Refining a minibinder against ribosomal RNA methyltransferase H

The target is ribosomal RNA large subunit methyltransferase H from Pseudomonadota.

Target sequence: MRLDVLCVCRRPPRWVSDVTAEYARRLPRGFDLAFHYLAPGSDALPSAERRRDEASRVLKRLRSGVPVVALDVGGEEVDSPGLARWLGAWRERHAELALVVGGADGHGEAVLERAATRWSLSRLTLPHLLVQVIVAEQVYRAWTILDGHPYHRA

Starting binder sequence: MSEEEIKKKIREAYRKLLKAIKNGASDKTIDDAEEELFKYVKKLKDEYDSNPEYAGKFSYLEALKELQKQ

The predicted pose of the binder on its target:
Amino acid sequence: MRLDVLCVCRRPPRWVSDVTAEYARRLPRGFDLAFHYLAPGSDALPSAERRRDEASRVLKRLRSGVPVVALDVGGEEVDSPGLARWLGAWRERHAELALVVGGADGHGEAVLERAATRWSLSRLTLPHLLVQVIVAEQVYRAWTILDGHPYHRA
Amino acid sequence: MSEEEIKKKIREAYRKLLKAIKNGASDKTIDDAEEELFKYVKKLKDEYDSNPEYAGKFSYLEALKELQKQ
Repeated sequence: MRLDVLCVCRRPPRWVSDVTAEYARRLPRGFDLAFHYLAPGSDALPSAERRRDEASRVLKRLRSGVPVVALDVGGEEVDSPGLARWLGAWRERHAELALVVGGADGHGEAVLERAATRWSLSRLTLPHLLVQVIVAEQVYRAWTILDGHPYHRA
Repeated sequence: MSEEEIKKKIREAYRKLLKAIKNGASDKTIDDAEEELFKYVKKLKDEYDSNPEYAGKFSYLEALKELQKQ
């Protein structure tokens, strides 16, 4: 199974990408985690137009039939065991899952309509760089729960 | 640095980050503030991971949730 994280943001600095790459490398066999960066909309656009522009790029990147989750502060709050249950259930029916992290103004309506559900990992205001670190860590912890214990080795 | 001193730094860095966002600071200023916050968040997690009793049980997210207890 593969989890693709689509981030509406510029390519991150190394302190972020080093962490996300490390978690991706630590994943158990049969599960892949990849981060993809989609250009934010222009700062000159009103928020609604910016969100619409960004949503268009997200939808073009998504393959047909792939389940989509939107990360949204107003979404259903999930912890690592909850995320593991979702991943385990979808793993039975799908080879790929997409997780979308919106830009500074949040998700466009087209992304929210396409999404099967919306998740919140924290009610804290987390800017776009730390969100990536948190996503990588929480996905990794969810997979260790799904496969066994965090400190169990094959 | 003591665990309580690290937590204090996390709170200070987060407050600074939120202020920078509210004031419309440059992308570089906000990115630098995020990196500073992460340094202390990571330091706290590393402290927990060095203790065999807690190793692997403490997350970056949990370190940040200390901000919600205050």

All structures and binding outcomes here are computed predictions, and none has been measured.

Are the binder mutations I21→M and E34→W expected to increase affinity for the target?

Result: No; a decrease is expected, so the starting design remains the parent, the design on which the next candidate is built. Binder E34 hydrogen-bonds to the backbone of target L129 and L130. Tryptophan stays against target W15 and P127 but has no side-chain oxygen to accept those bonds, a likely cost. M21 also loses the original isoleucine's faint contact with target P127.

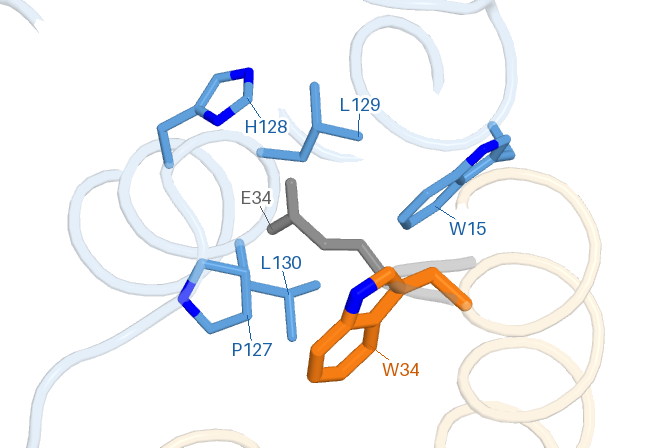
E34→W, with the old side chain in gray, the new one in orange, and target W15 and P127 to L130 in blue. Here and below, any dashes link polar atoms that lie close in one sampled model; a bond that most other predictions lack is treated as absent in the text.

Is the candidate with E34→Q, Y60→N, L64→I and Q68→D predicted to strengthen or weaken binding?

Result: It is predicted to weaken it. The ring of binder Y60 lies against target Y23, V133 and E137, whereas the small, polar asparagine reaches only E137. Binder Q34 bonds to the backbone of target L129 but not L130, I64 shifts from target I134 to L126, and D68 still meets target L124. Losing the ring is a plausible cause, though no mutation is tested alone.

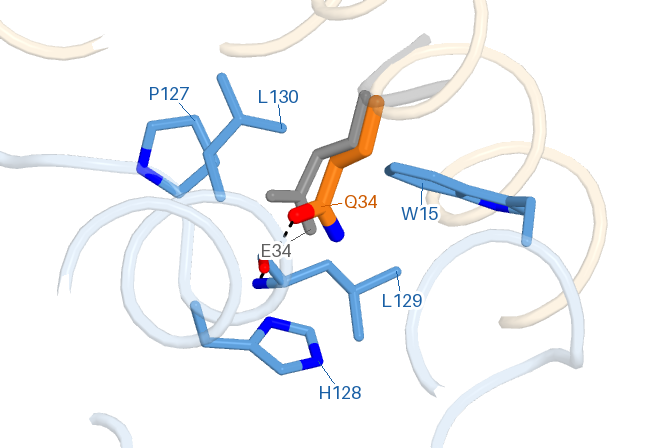
E34→Q beside target W15, P127, H128, L129 and L130.

Does the candidate with R11→L and E34→Q retain, exceed or fall short of the parent's predicted binding?

Result: It exceeds it in the prediction, and both mutations carry forward. Binder Q34 keeps the bonds to the backbone of target L129 and L130, nestles against L130 and adds a hydrogen bond to target H128. An amide can donate as well as accept, which may suit this site better than a carboxylate. Binder position 11 has no lasting target contact, making Q34 the likelier contributor. Elsewhere, binder K65 gains a salt bridge to target E77 and binder Q68 a bond to target S122, while the first helix lets go of target T125.

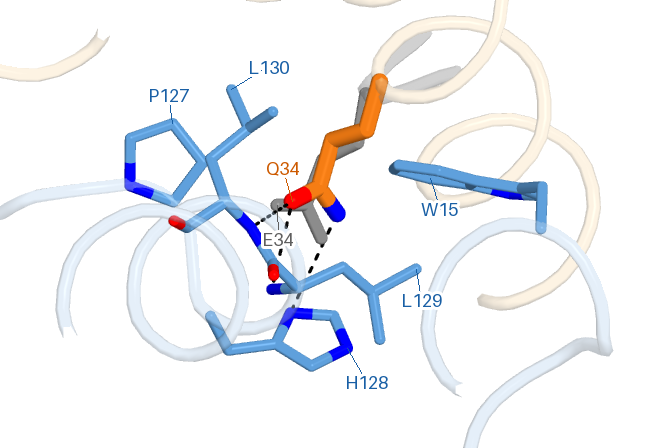
E34→Q among target W15 and residues P127 to L130.

Is the candidate with S50→A and F58→Y worth pursuing for binding?

Result: No, it is predicted to bind worse. Binder position 50 stays off the target, and either ring at 58 only grazes target E137 and R141. The cost may be indirect, since nearby binder L61 loses its backbone bond to target E137 and its contact with Q138.

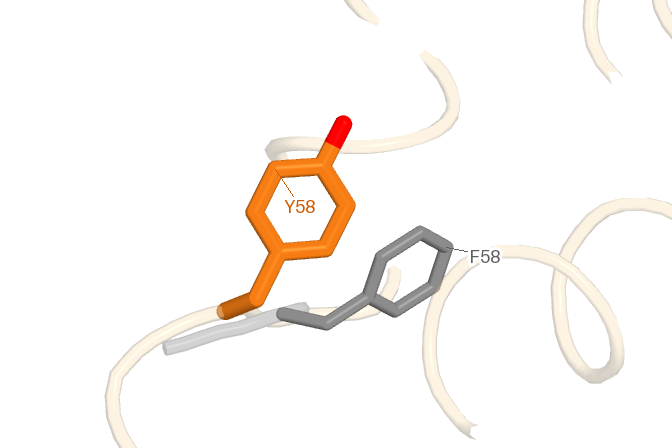
F58→Y, with no target residue near enough to be drawn.

Are K7→E, D46→A, F58→Y and Q68→D expected to increase affinity?

Result: No; a large decrease is expected. The candidate cannot be placed reliably on the target, so its contacts are unknown. In the parent, binder K7 and D46 make no lasting contact and F58 very little, but Q68 bonds to target S122 and the T125 backbone. A shorter, charged aspartate may fail to replace it, though the other mutations could contribute.

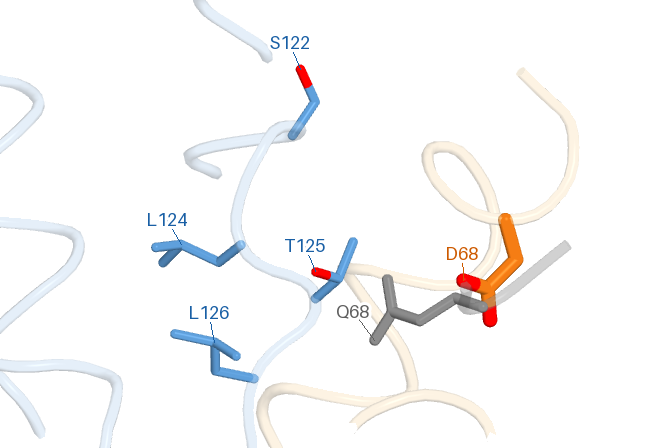
Q68→D beside target S122, L124, T125 and L126.

Is the candidate with E35→R, F38→Y, Y60→K and L64→Y predicted to strengthen or weaken binding?

Result: It is predicted to weaken it greatly. No dependable bound structure emerges, leaving only the parent's contacts as a guide. There, binder F38 covers target W15, V19, L130 and V133, while binder Y60 and L64 cover neighbouring, largely nonpolar surface. Adding a hydroxyl, a charge and extra bulk probably disrupts that fit. E35→R also reverses a charge beside target W15.

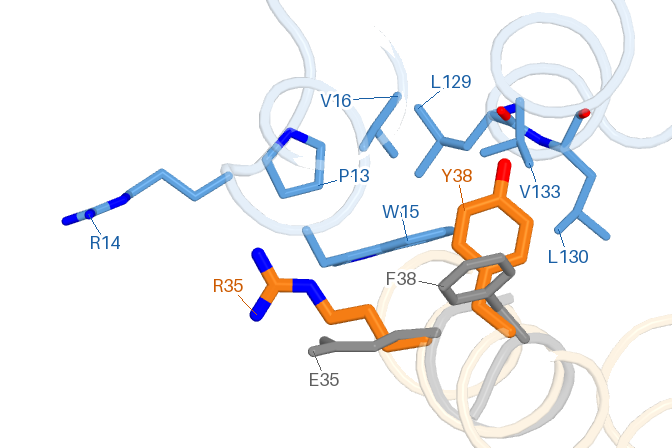
F38→Y and E35→R laid onto the parent's pose, near target W15, L129, L130 and V133.

Does the candidate with D27→E and E66→Y retain, exceed or fall short of the parent's predicted binding?

Result: It is predicted to fall short. Either acid at binder position 27 forms a salt bridge with target R10, and position 66 stays clear of the target, so local contacts do not explain the decline. It may reflect binder L61, K65 and Q68 losing their respective links to target L121, E77 and S122.

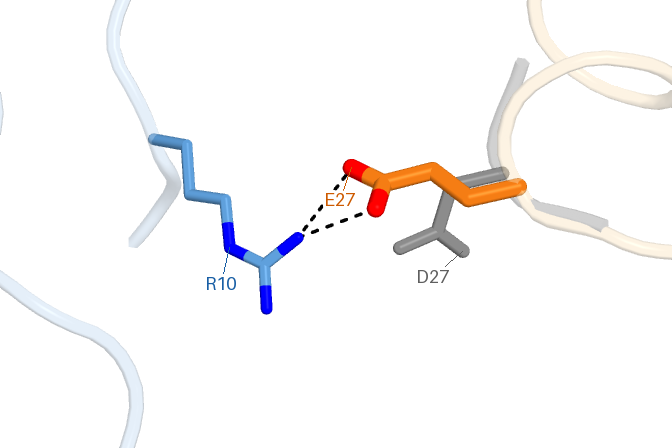
D27→E beside target R10.

Is the candidate with E35→R, K45→Y, F58→Y and L61→M worth pursuing for binding?

Result: No, its computed binding is far worse. Binder L61 fits among target L121, I134 and Q138 and bonds through its backbone to target E137; methionine keeps only I134. Binder Y60 loses its backbone bond to E137 too, suggesting that the start of the third helix is unseated. Binder R35 still meets target W15, Y45 remains marginal, and Y58 gains a backbone bond to target R141 that evidently does not compensate.

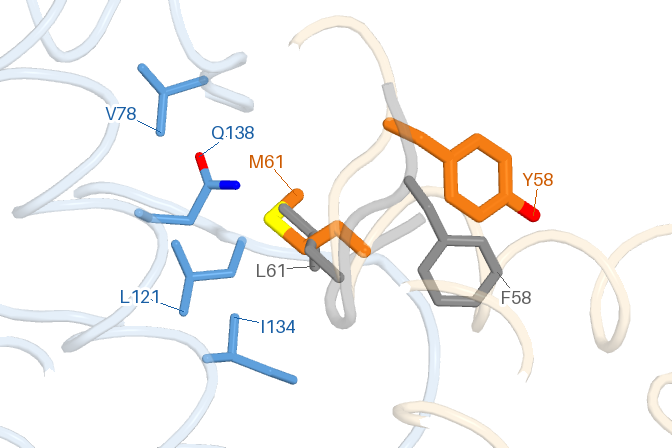
L61→M and F58→Y with target V78, L121, I134 and Q138.

Are D27→H, E35→Q, L64→I and Q68→N expected to increase affinity?

Result: No; a decrease is expected. Binder H27 trades the salt bridge with target R10 for a hydrogen bond. Binder N68, a carbon shorter than glutamine, loses the bonds to target S122 and T125, suggesting that reach matters. Binder I64 only skims target L126, L130 and I134, while Q35 preserves the contact with target W15. Any of the losses could contribute.

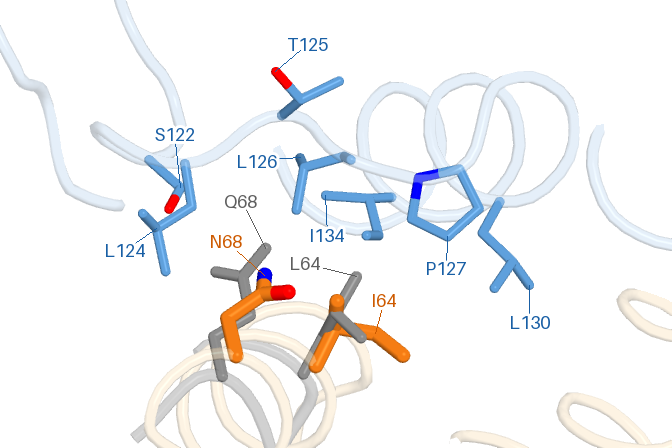
L64→I and Q68→N near target S122, L124, T125, L126, L130 and I134.

Is the candidate with E3→R and E12→K predicted to strengthen or weaken binding?

Result: Neither; predicted binding stays about the same, and the parent is kept. Neither binder position engages the target before or after, which probably explains why reversing their charges is tolerated.

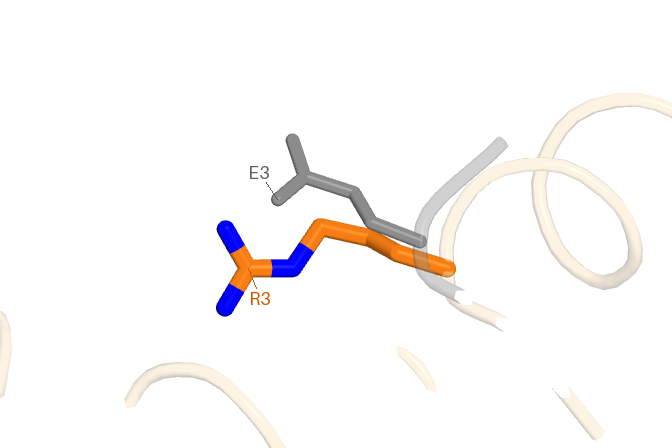
E3→R, with no target residue close enough to show.

Does the candidate with L18→R, D27→E, L37→V and L64→I retain, exceed or fall short of the parent's predicted binding?

Result: It is predicted to exceed it, and all four mutations pass into the new parent. Binder V37 settles against target L130, which leucine only brushed. The longer E27 lies along target R10 while keeping the salt bridge. Binder I64 holds target I134 but releases L126, position 18 stays uninvolved, and binder Q68 adds a bond to the target L124 backbone. D27→E and L64→I also appear in candidates predicted to be weaker, so the gain may come from V37 or from the combination.

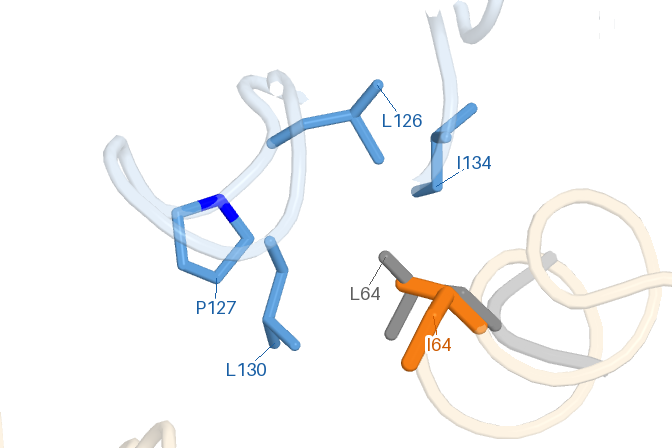
L64→I beside target L126, P127, L130 and I134.

Is the candidate with L17→R, Q34→D, Y60→F and L61→I worth pursuing for binding?

Result: No, it is modelled to bind far worse. Binder D34 touches only target W15, giving up glutamine's hydrogen bonds to target H128, L129 and L130, probably because it is too short. Binder F60 keeps the ring contacts but loses the backbone bond to target E137, while R17 and I61 keep their predecessors' partners. Position 34 shows the clearest damage but need not be the only cause.

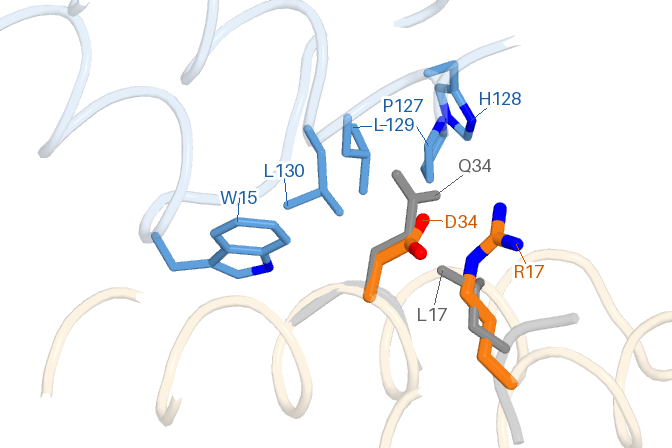
Q34→D and L17→R with target W15 and P127 to L130.

Are L17→Y, E35→D, K45→R and G56→F expected to increase affinity?

Result: No; a steep drop is expected. The complex is too uncertain for new contacts to be read. In the parent, binder L17 and E35 rest on target P127 and W15, binder K45 bonds to target Y151, and the backbone of binder G56 bonds to target R141. Glycine allows loop shapes that phenylalanine disfavors, making G56→F one suspect.

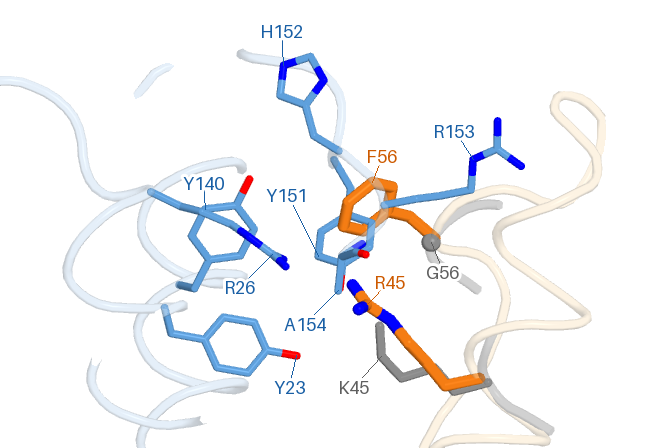
G56→F and K45→R laid onto the parent's pose, near target Y23, R26, Y140 and Y151 to A154.

Is the candidate with F58→Y and Y60→F predicted to strengthen or weaken binding?

Result: It is predicted to weaken it sharply. Without the hydroxyl, binder residue 60 keeps target V133 and E137 and picks up I134, but no longer meets Y23. Binder Y58 remains peripheral, and binder D31 loses a bond to target H128. F58→Y accompanies a milder decline in an earlier parent, which hints that Y60→F adds a cost of its own.

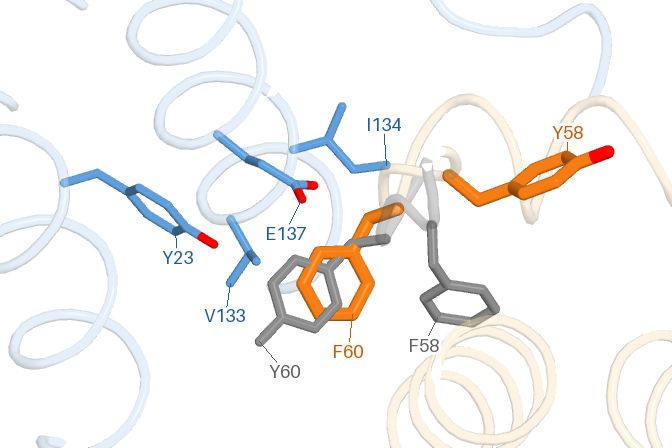
Y60→F and F58→Y with target Y23, V133, I134 and E137.

Does the candidate with Y60→F and Q68→K retain, exceed or fall short of the parent's predicted binding?

Result: It is predicted to fall far short. Binder F60 again loses target Y23. Binder K68 still rests on target L124 but makes none of glutamine's hydrogen bonds, perhaps because lysine can only donate. Every candidate containing Y60→F fares much worse, but each carries other mutations and one keeps the Y23 contact, so the hydroxyl's role remains uncertain.

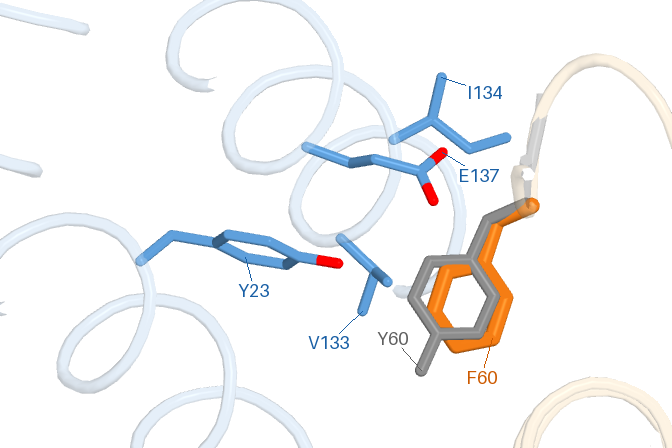
Y60→F beside target Y23, V133, I134 and E137.

Is the candidate with F38→L and K45→Q worth pursuing for binding?

Result: No, it is predicted to bind much worse. Binder L38 keeps target W15 and V133 but exchanges V19 for L129 and L130, and binder Q45 bonds to target Y23 instead of Y151. Binder D31 also loses target H128 and L129, and binder Q34 loses target W15. The broad phenylalanine ring may be what seats the second helix, although the two mutations are not separated.

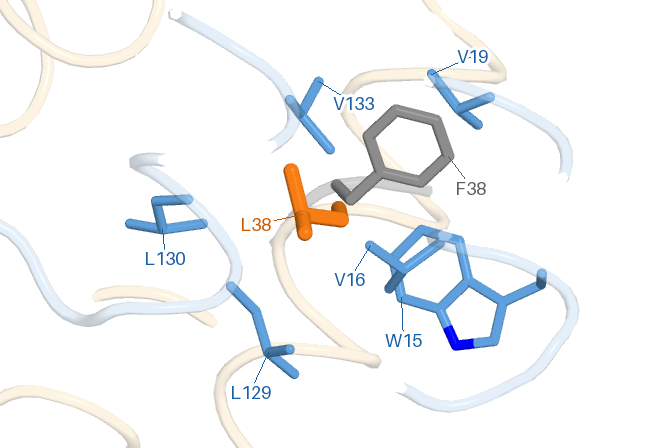
F38→L among target W15, V16, V19, L129, L130 and V133.

The best design overall carries R11→L, L18→R, D27→E, E34→Q, L37→V and L64→I. Its interface is modelled with confidence, and its predicted binding is far better than that of the starting design.

Final binder sequence: MSEEEIKKKILEAYRKLRKAIKNGASEKTIDDAQEEVFKYVKKLKDEYDSNPEYAGKFSYLEAIKELQKQ

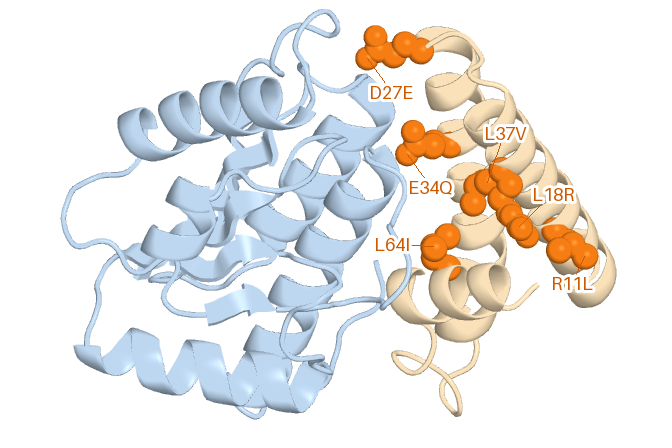
The final complex, with the target in pale blue, the binder in pale orange and side chains that differ from the start as orange spheres.

For this target, the predictions favor a binder whose second and third helices cover a nonpolar surface and anchor it with polar side chains of sufficient reach. The cover comes from phenylalanine at 38 against target W15, V19 and V133, tyrosine at 60 against target Y23, V133 and E137, and aliphatic residues at 37, 61 and 64 against target L130, L121 and I134. The favored anchors are glutamine at 34, bonding to target H128 and the L129 and L130 backbone, and glutamine at 68, bonding to target S122 and the L124 and T125 backbone. At the edges, an acid at 27 pairs with target R10 and lysine at 65 with target E77.

Because mutations come in groups, the cautions are inferences. The predictions disfavor candidates with a short or bulky residue at binder position 34, a replacement for F38, Y60, L61 or Q68, or a change at G56 or F58 in the loop. They tolerate charge reversals at positions 3 and 12, away from the interface, but show no gain from them.